The target was the DUF4783 domain-containing protein from Puia dinghuensis.

Target sequence: MVVLTVSFVLVSLRPPLYTVDEITNAIRVGNATELSRYLDSRVDISLPEKTDTYSKIQAEMIIRDFFATNGVQNFLIKHRSSNGGGTEFCVGVLQTRNGDYRTTLFVKQKGDRQLLQELRFQTQ

Starting antibody Fv, numbered sequentially along VH and along VL: VH: QVQLQQPGAELVKPGASVKMSCKASGYTFTNRIMTWVKQRPGQGLEWIGDILFKYDFPNYNEKFKSKATLTVDTSSSTAYMQLRSLTSEDSAVYYCARSNTGFFPDYMFNDYWGQGTSVTVSS VL: DIVLTQSPVSLAVSLGQRATISCRASESLYFVGIDLLYWYQQKPGQAPKLLIYRADILASGIPARFSGSGSRTDFTLTIHPVEADDVATYYCQQQNLLTQTFGGGTKLEIK

Here is the predicted structure of the unmutated complex.
């Protein structure tokens, strides 16, 4: 049955995105609401002048303001890696109308999900 | 005040493993990175890898990925490097060095160094 | 992988004179406002010691006769005036996000 070989290729679905992929996609388009879906209940946020631990709701508000103030244009992933125990790391460049930011993020396995633990946007 | 204490020497046989320590004092260790560097006699410096204490997150030079294992014990402020399947090419001084920062990557530089552990692999 | 090429491999300089050590990177080391280039001094039998960070900033406790300059791919360490205590090997180092590489070293001797 020659027809069967084509059928099983079509059943091969696109792999699901990892949490880091979802986070970086939200950052790339400046979508703080989508990003907030992946925030832990407490998350470390670091901006050029301020570093603190915030609730999920506070962090979303801070990130939304930062994205809007700067005018997010793109996000370029420079490196990503995993420690094999559910912690993942990504570093990249956030491109905005106000210039570029070094961006670092960590996610950690929490139960059945990975959640963002730390998000940093820094200049120089 | 910042100190990184390493054992002075290790004599080991080919094929064995060695685990060496780097005990940190004089700073808040949970927010820093520890770097490991190899130097063979009469040769230059070669980066092995580093480890972020906060997340127990190692990052390796691909050349050393199958040779070295980096770990931390945050309760004792100690970083460890294990070298396995030792050969004469592993005879070197191994340094630990503290970074100025606890986050990757951008201004990471090695501001304090241990005195080094001299590993001699002989049959 | 970024390659750092130091020149010269060795040099001999008279006391009081200027020593100039070059480090050339195979790719730009500039990342969001910072050149990720560092200089270390290693005296015989000792661990390396940080001299210069981010290409041109003098580390704490380092004498002002050491200076760094350059940007992107071309960097220079200058020692002026050279003193007897400066006999050592000097290394440049880059830190590119997650990787570090060292130059091959430059040995400074007194003429």

Every structure and binding outcome here was predicted by computer, and none was measured.

## Candidate 1: VH F57E

Given VH F57E, the variant was expected to fall far short of the baseline, our starting design, in binding the target. In CDR-H2, the phenylalanine had rested against target S81, S82, N83, T87, F89 and F106. With glutamate, no reliable binding pose emerged. Presumably a smaller, charged side chain could not replace a ring that covered so much uncharged surface.

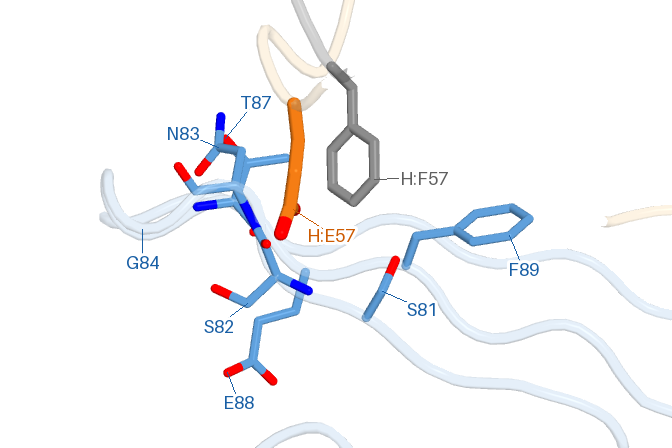
VH F57E laid onto the baseline pose near target S81, N83, T87 and F89, with the old side chain gray, the new one orange and target residues blue. Dashes in these pictures mark polar contacts in a single prediction; only those that persist from model to model count as bonds in the text.

## Candidate 2: VH F104Q

Next came VH F104Q versus the baseline: the variant was predicted to bind far more weakly. This CDR-H3 phenylalanine had packed against target F89, while its backbone hydrogen-bonded to target T104. With glutamine, the complex became uncertain. The same backbone groups were still available, so the likelier loss was the contact between two aromatic rings.

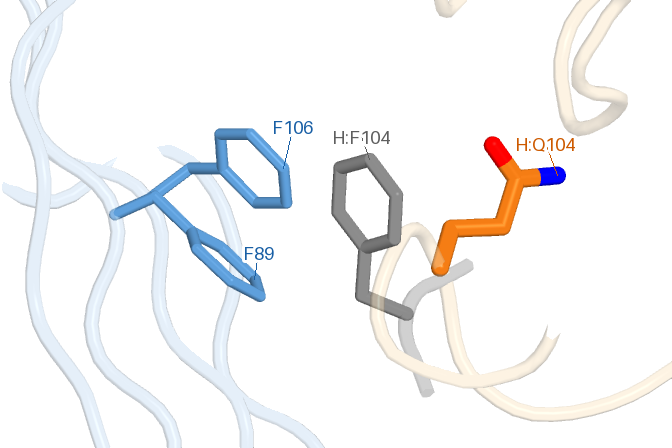
VH F104Q, shown with target F89 and F106.

## Candidate 3: VH Y55S/D56Y/F103V and VL I34V

The variant carrying VH Y55S/D56Y/F103V and VL I34V was modelled as associating with the target far less readily than the baseline. VH Y55 had touched target F106 and hydrogen-bonded to target E118, and VH D56 had grazed target N83. VH F103 had leaned on target R120, and VL I34 on target Q124. No dependable pose remained. Three contacting side chains shrank at once, which may have cost too much surface, but we could not single one out.

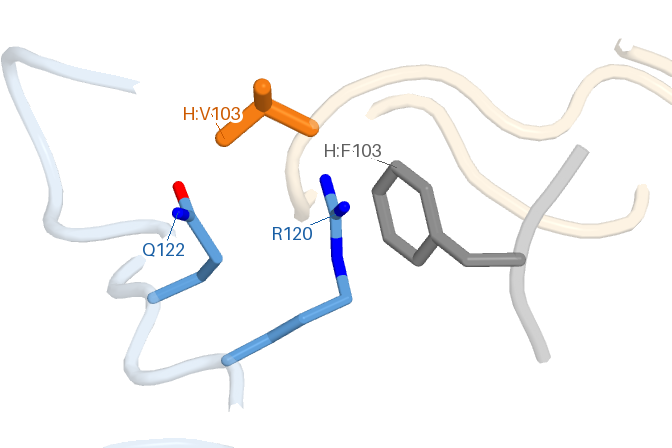
VH F103V laid onto the baseline pose, beside target R120 and Q122.

## Candidate 4: VH L52N/Y55M/F104L/Y107G

With VH L52N/Y55M/F104L/Y107G, expected binding fell far below the baseline. VH L52 and Y55 had shared target F106, VH F104 had met target F89, and VH Y107 had both packed against and hydrogen-bonded to target R102. Again the prediction found no convincing pose. Methionine and leucine were still hydrophobic, but the set removed three rings and two hydroxyls, and any of the four swaps could have contributed.

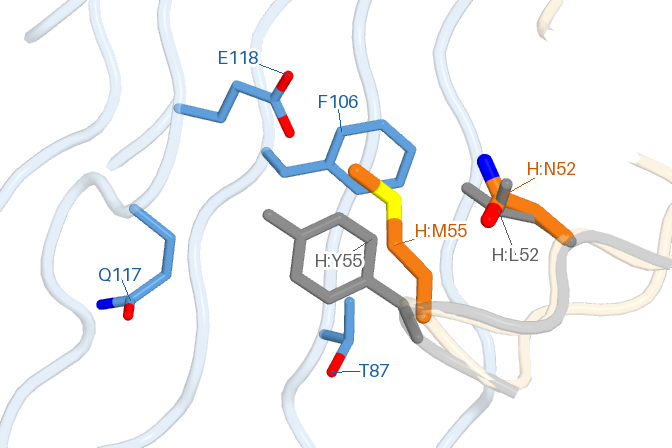
VH Y55M/L52N laid onto the baseline pose, with target T87, F106, Q117 and E118.

## Candidate 5: VH F103N

How did VH F103N compare with the baseline? Its predicted binding was much weaker. The ring had lain against target R120, and asparagine left the binder without a trustworthy placement. A phenyl ring offers a broad face to an arginine side chain, and a short amide probably offered too little. The valine in candidate 3 had also given up that face.

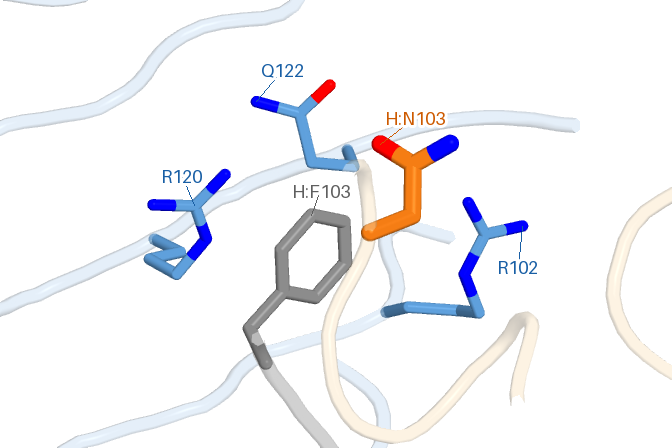
VH F103N laid onto the baseline pose, near target R102, R120 and Q122.

## Candidate 6: VH L52E/D56Y/P58S and VL I34T

In the model, the target associated less readily with the VH L52E/D56Y/P58S and VL I34T variant than with the baseline. Glutamate at VH 52 lost the leucine's contact with target F106, and threonine at VL 34 only brushed target Q124. Neither new residue at VH 56 or 58 held the target steadily.

Elsewhere, VH F57 lost target S81. VH Y55 gained packing on target T87 and a backbone hydrogen bond to target N83, and VH P105 gained a backbone hydrogen bond to target R102. Lost hydrophobic packing may have outweighed these gains. After six candidates, the starting design was still our baseline.

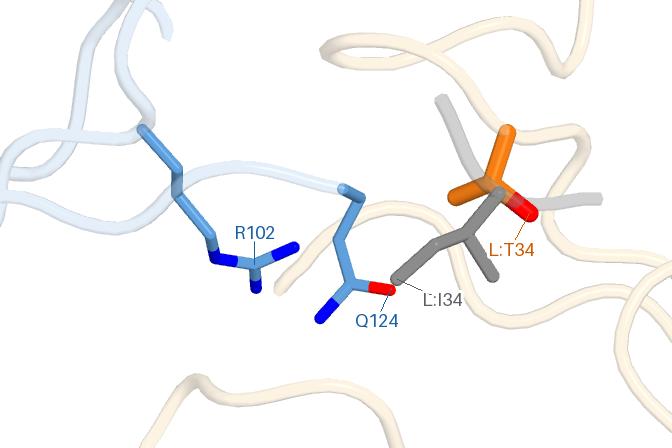
VL I34T, shown with target R102 and Q124.

## Candidate 7: VH Y55Q

Given VH Y55Q, the variant was expected to trail the baseline by a wide margin. Tyrosine had done two jobs, packing against target F106 and hydrogen-bonding to target E118. Glutamine can donate hydrogen bonds too, yet it yielded no credible pose. Together with the earlier serine and methionine variants, this suggested that the site needed a ring and a donor in the same side chain.

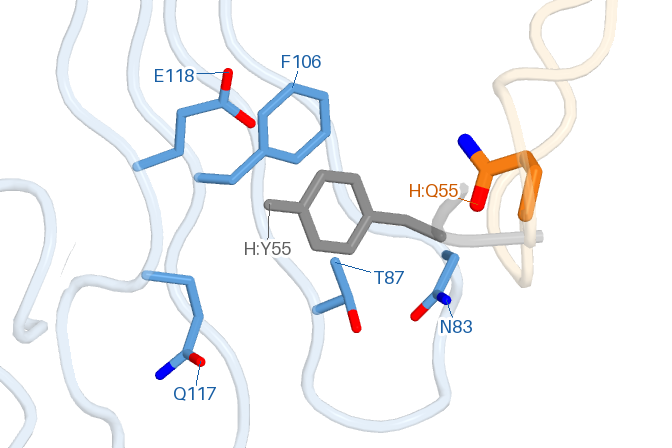
VH Y55Q laid onto the baseline pose, among target N83, T87, F106, Q117 and E118.

## Candidate 8: VH S99T/G102P/F109Y and VL N96Y

We then had VH S99T/G102P/F109Y and VL N96Y versus the baseline: the variant was predicted to bind tighter. None of these positions, three in CDR-H3 and one in CDR-L3, steadily touched the target before or after, so direct contacts did not explain the gain. Replacing a flexible glycine with proline might have steadied the loop, but no swap was tested alone. All four were carried into the new baseline.

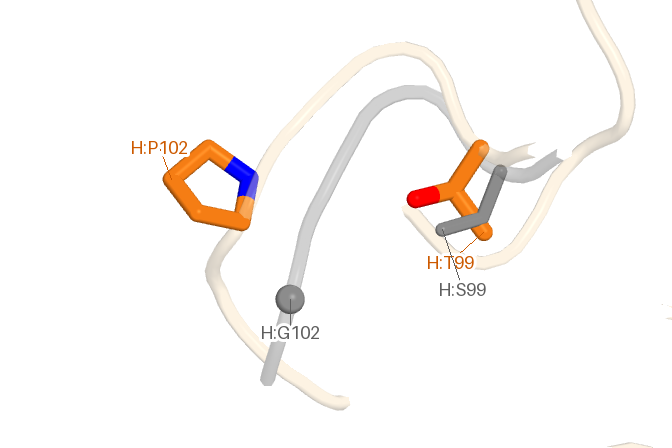
VH G102P/S99T, with no target residue near enough to be drawn.

## Candidate 9: VL V32L

The VL V32L variant was computed to associate less readily than this baseline, and was set aside. In CDR-L1, valine had fitted against target V93, D100, Y101 and R102, with a backbone hydrogen bond to R102. Leucine kept only the packing on V93 and R102. Its neighbours VL F31 and I34 lost target V91 and R102 respectively, although VH F104 gained target F106. One extra carbon and a different branch point had apparently nudged the loop out of a snug fit.

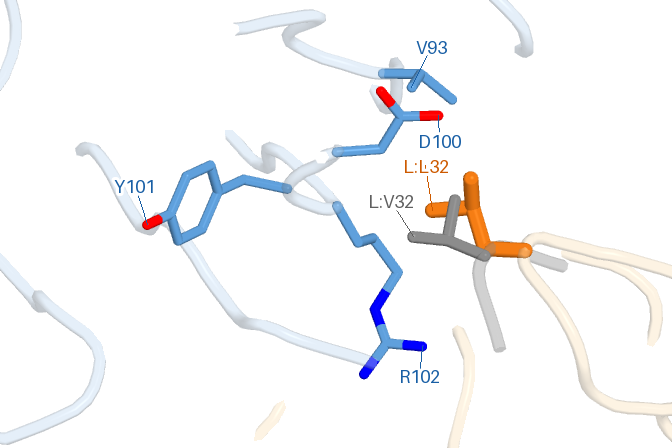
VL V32L, shown with target V93, D100, Y101 and R102.

## Candidate 10: VH L52F/D106M and VL F31M/L97I

With VH L52F/D106M and VL F31M/L97I, the variant was expected to fall well short of the baseline. The larger ring at VH 52 scarcely reached target F106. VH M106 traded a salt bridge with target R102 for a backbone hydrogen bond to it and packing on target Q122.

VL M31 kept target R102 but lost V91 and V93, and VL I97 shifted from target K78 to H79. VL V32 also lost its hydrogen bond to target R102, while VL I34 moved from that arginine to target Q124. The loosened hold around R102 was a plausible cause, though no single swap could be blamed.

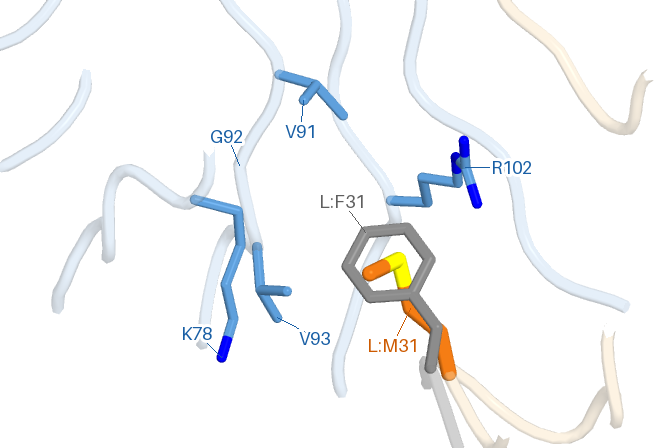
VL F31M, shown with target K78, V91, V93 and R102.

## Candidate 11: VH R32Y/P105G/D106P and VL V32L

For VH R32Y/P105G/D106P and VL V32L versus the baseline, the prediction was far weaker binding. VH 32, in CDR-H1, made no lasting contact either way. Glycine at VH 105 only skimmed target F89 and V91, where proline had packed on V91. Proline at VH 106 touched target R102 but could not form the salt bridge, and VL L32 repeated its earlier losses.

VH Y107 picked up target R102 and VL L97 picked up target H79, but VH F57 lost target F89 and VL F31 lost target V91. The drop was larger than with VL V32L alone, suggesting that the VH swaps added a cost. The baseline stayed.

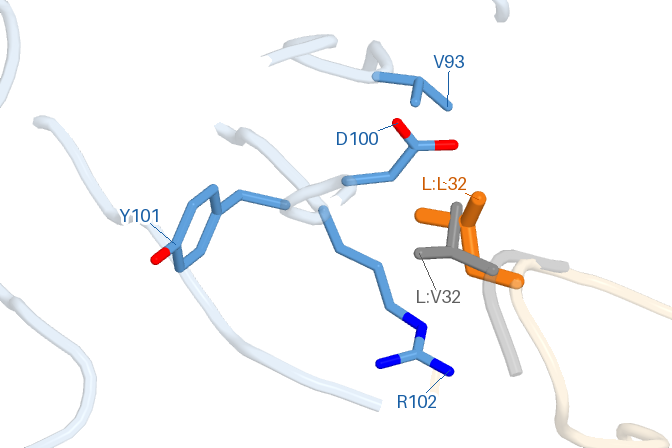
VL V32L in this combined variant, beside target V93, D100, Y101 and R102.

## Candidate 12: VH F104Y

The target was predicted to associate more readily with the VH F104Y variant than with the baseline. Phenylalanine had packed on target F89, and tyrosine kept that contact while also reaching target F106. Glutamine and leucine, both tried in variants that fared badly, had removed the ring, whereas tyrosine extended it. The position seemed to favor an aromatic side chain spanning both target rings. This swap joined the baseline.

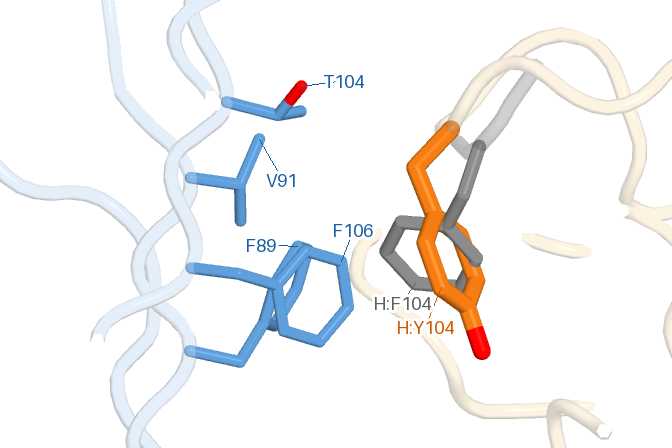
VH F104Y, shown with target F89, V91, T104 and F106.

## Candidate 13: VH N100P

Given VH N100P, the variant was expected to surpass the baseline in binding. Neither residue made steady contact with the target, but the surroundings changed. VH F103 moved from target R120 to V91, and VH Y55 gained packing on target T87 and a backbone hydrogen bond to target N83. Proline restricts the backbone, so it may have shaped CDR-H3 to seat its neighbours better. This swap was also carried forward.

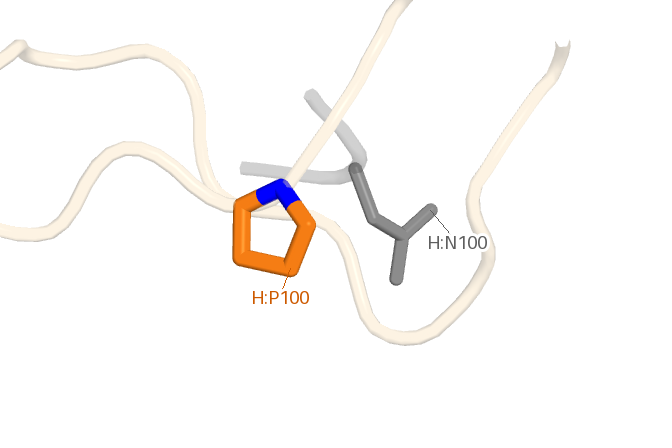
VH N100P with the previous binder laid onto the new pose, and no target residue close enough to draw.

## Candidate 14: VH Y107N

Set against that baseline, VH Y107N was predicted to bind more weakly. By now the tyrosine only grazed target Q122, and asparagine made no steady contact. So small a direct loss explained little, but VH F103 also came away from target V91. The tyrosine may have been supporting the loop, and it was retained.

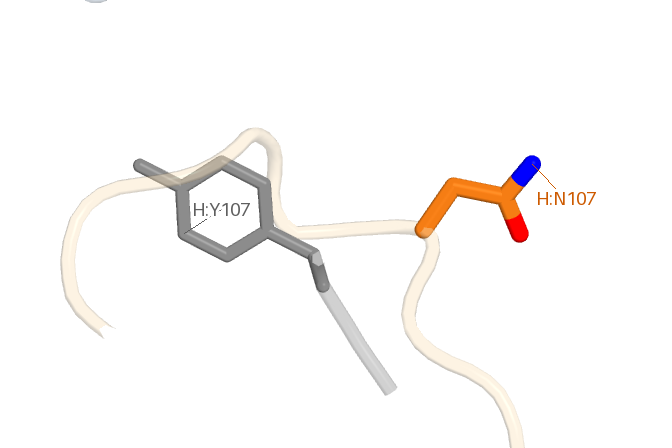
VH Y107N with the previous binder laid onto the new pose, and no target residue within drawing range.

## The resulting design and its target

The best design was candidate 13, carrying VH S99T/N100P/G102P/F104Y/F109Y and VL N96Y. It was predicted to bind far better than the start, with a confidently modelled interface.

Its sequence was: VH: QVQLQQPGAELVKPGASVKMSCKASGYTFTNRIMTWVKQRPGQGLEWIGDILFKYDFPNYNEKFKSKATLTVDTSSSTAYMQLRSLTSEDSAVYYCARTPTPFYPDYMYNDYWGQGTSVTVSS VL: DIVLTQSPVSLAVSLGQRATISCRASESLYFVGIDLLYWYQQKPGQAPKLLIYRADILASGIPARFSGSGSRTDFTLTIHPVEADDVATYYCQQQYLLTQTFGGGTKLEIK

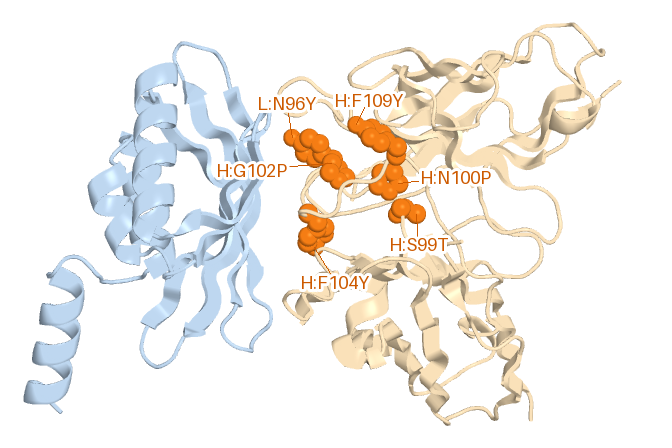
The whole final complex, with the target pale blue, the binder pale orange and the changed side chains as orange spheres.

So what did this target want? The predictions favored aromatic cover for its exposed strands, especially target F89, V91 and F106. That meant phenylalanine at VH 57 and 103 and tyrosine at VH 55 and 104, with the tyrosine at VH 55 also hydrogen-bonding to target E118. VH L52 added packing on target F106, and VH K54, never varied, formed salt bridges with target D44 and E118.

Around target V93 and R102, the predictions favored a compact valine at VL 32, flanked by VL F31 and I34, while VL L97 and L98 covered target K78 and H79. Away from direct contact, they favored proline at VH 100, the four swaps of candidate 8 as a group, and keeping VH Y107. They argued against trading the contacting rings for smaller polar or charged side chains, and against enlarging VL 32 to leucine.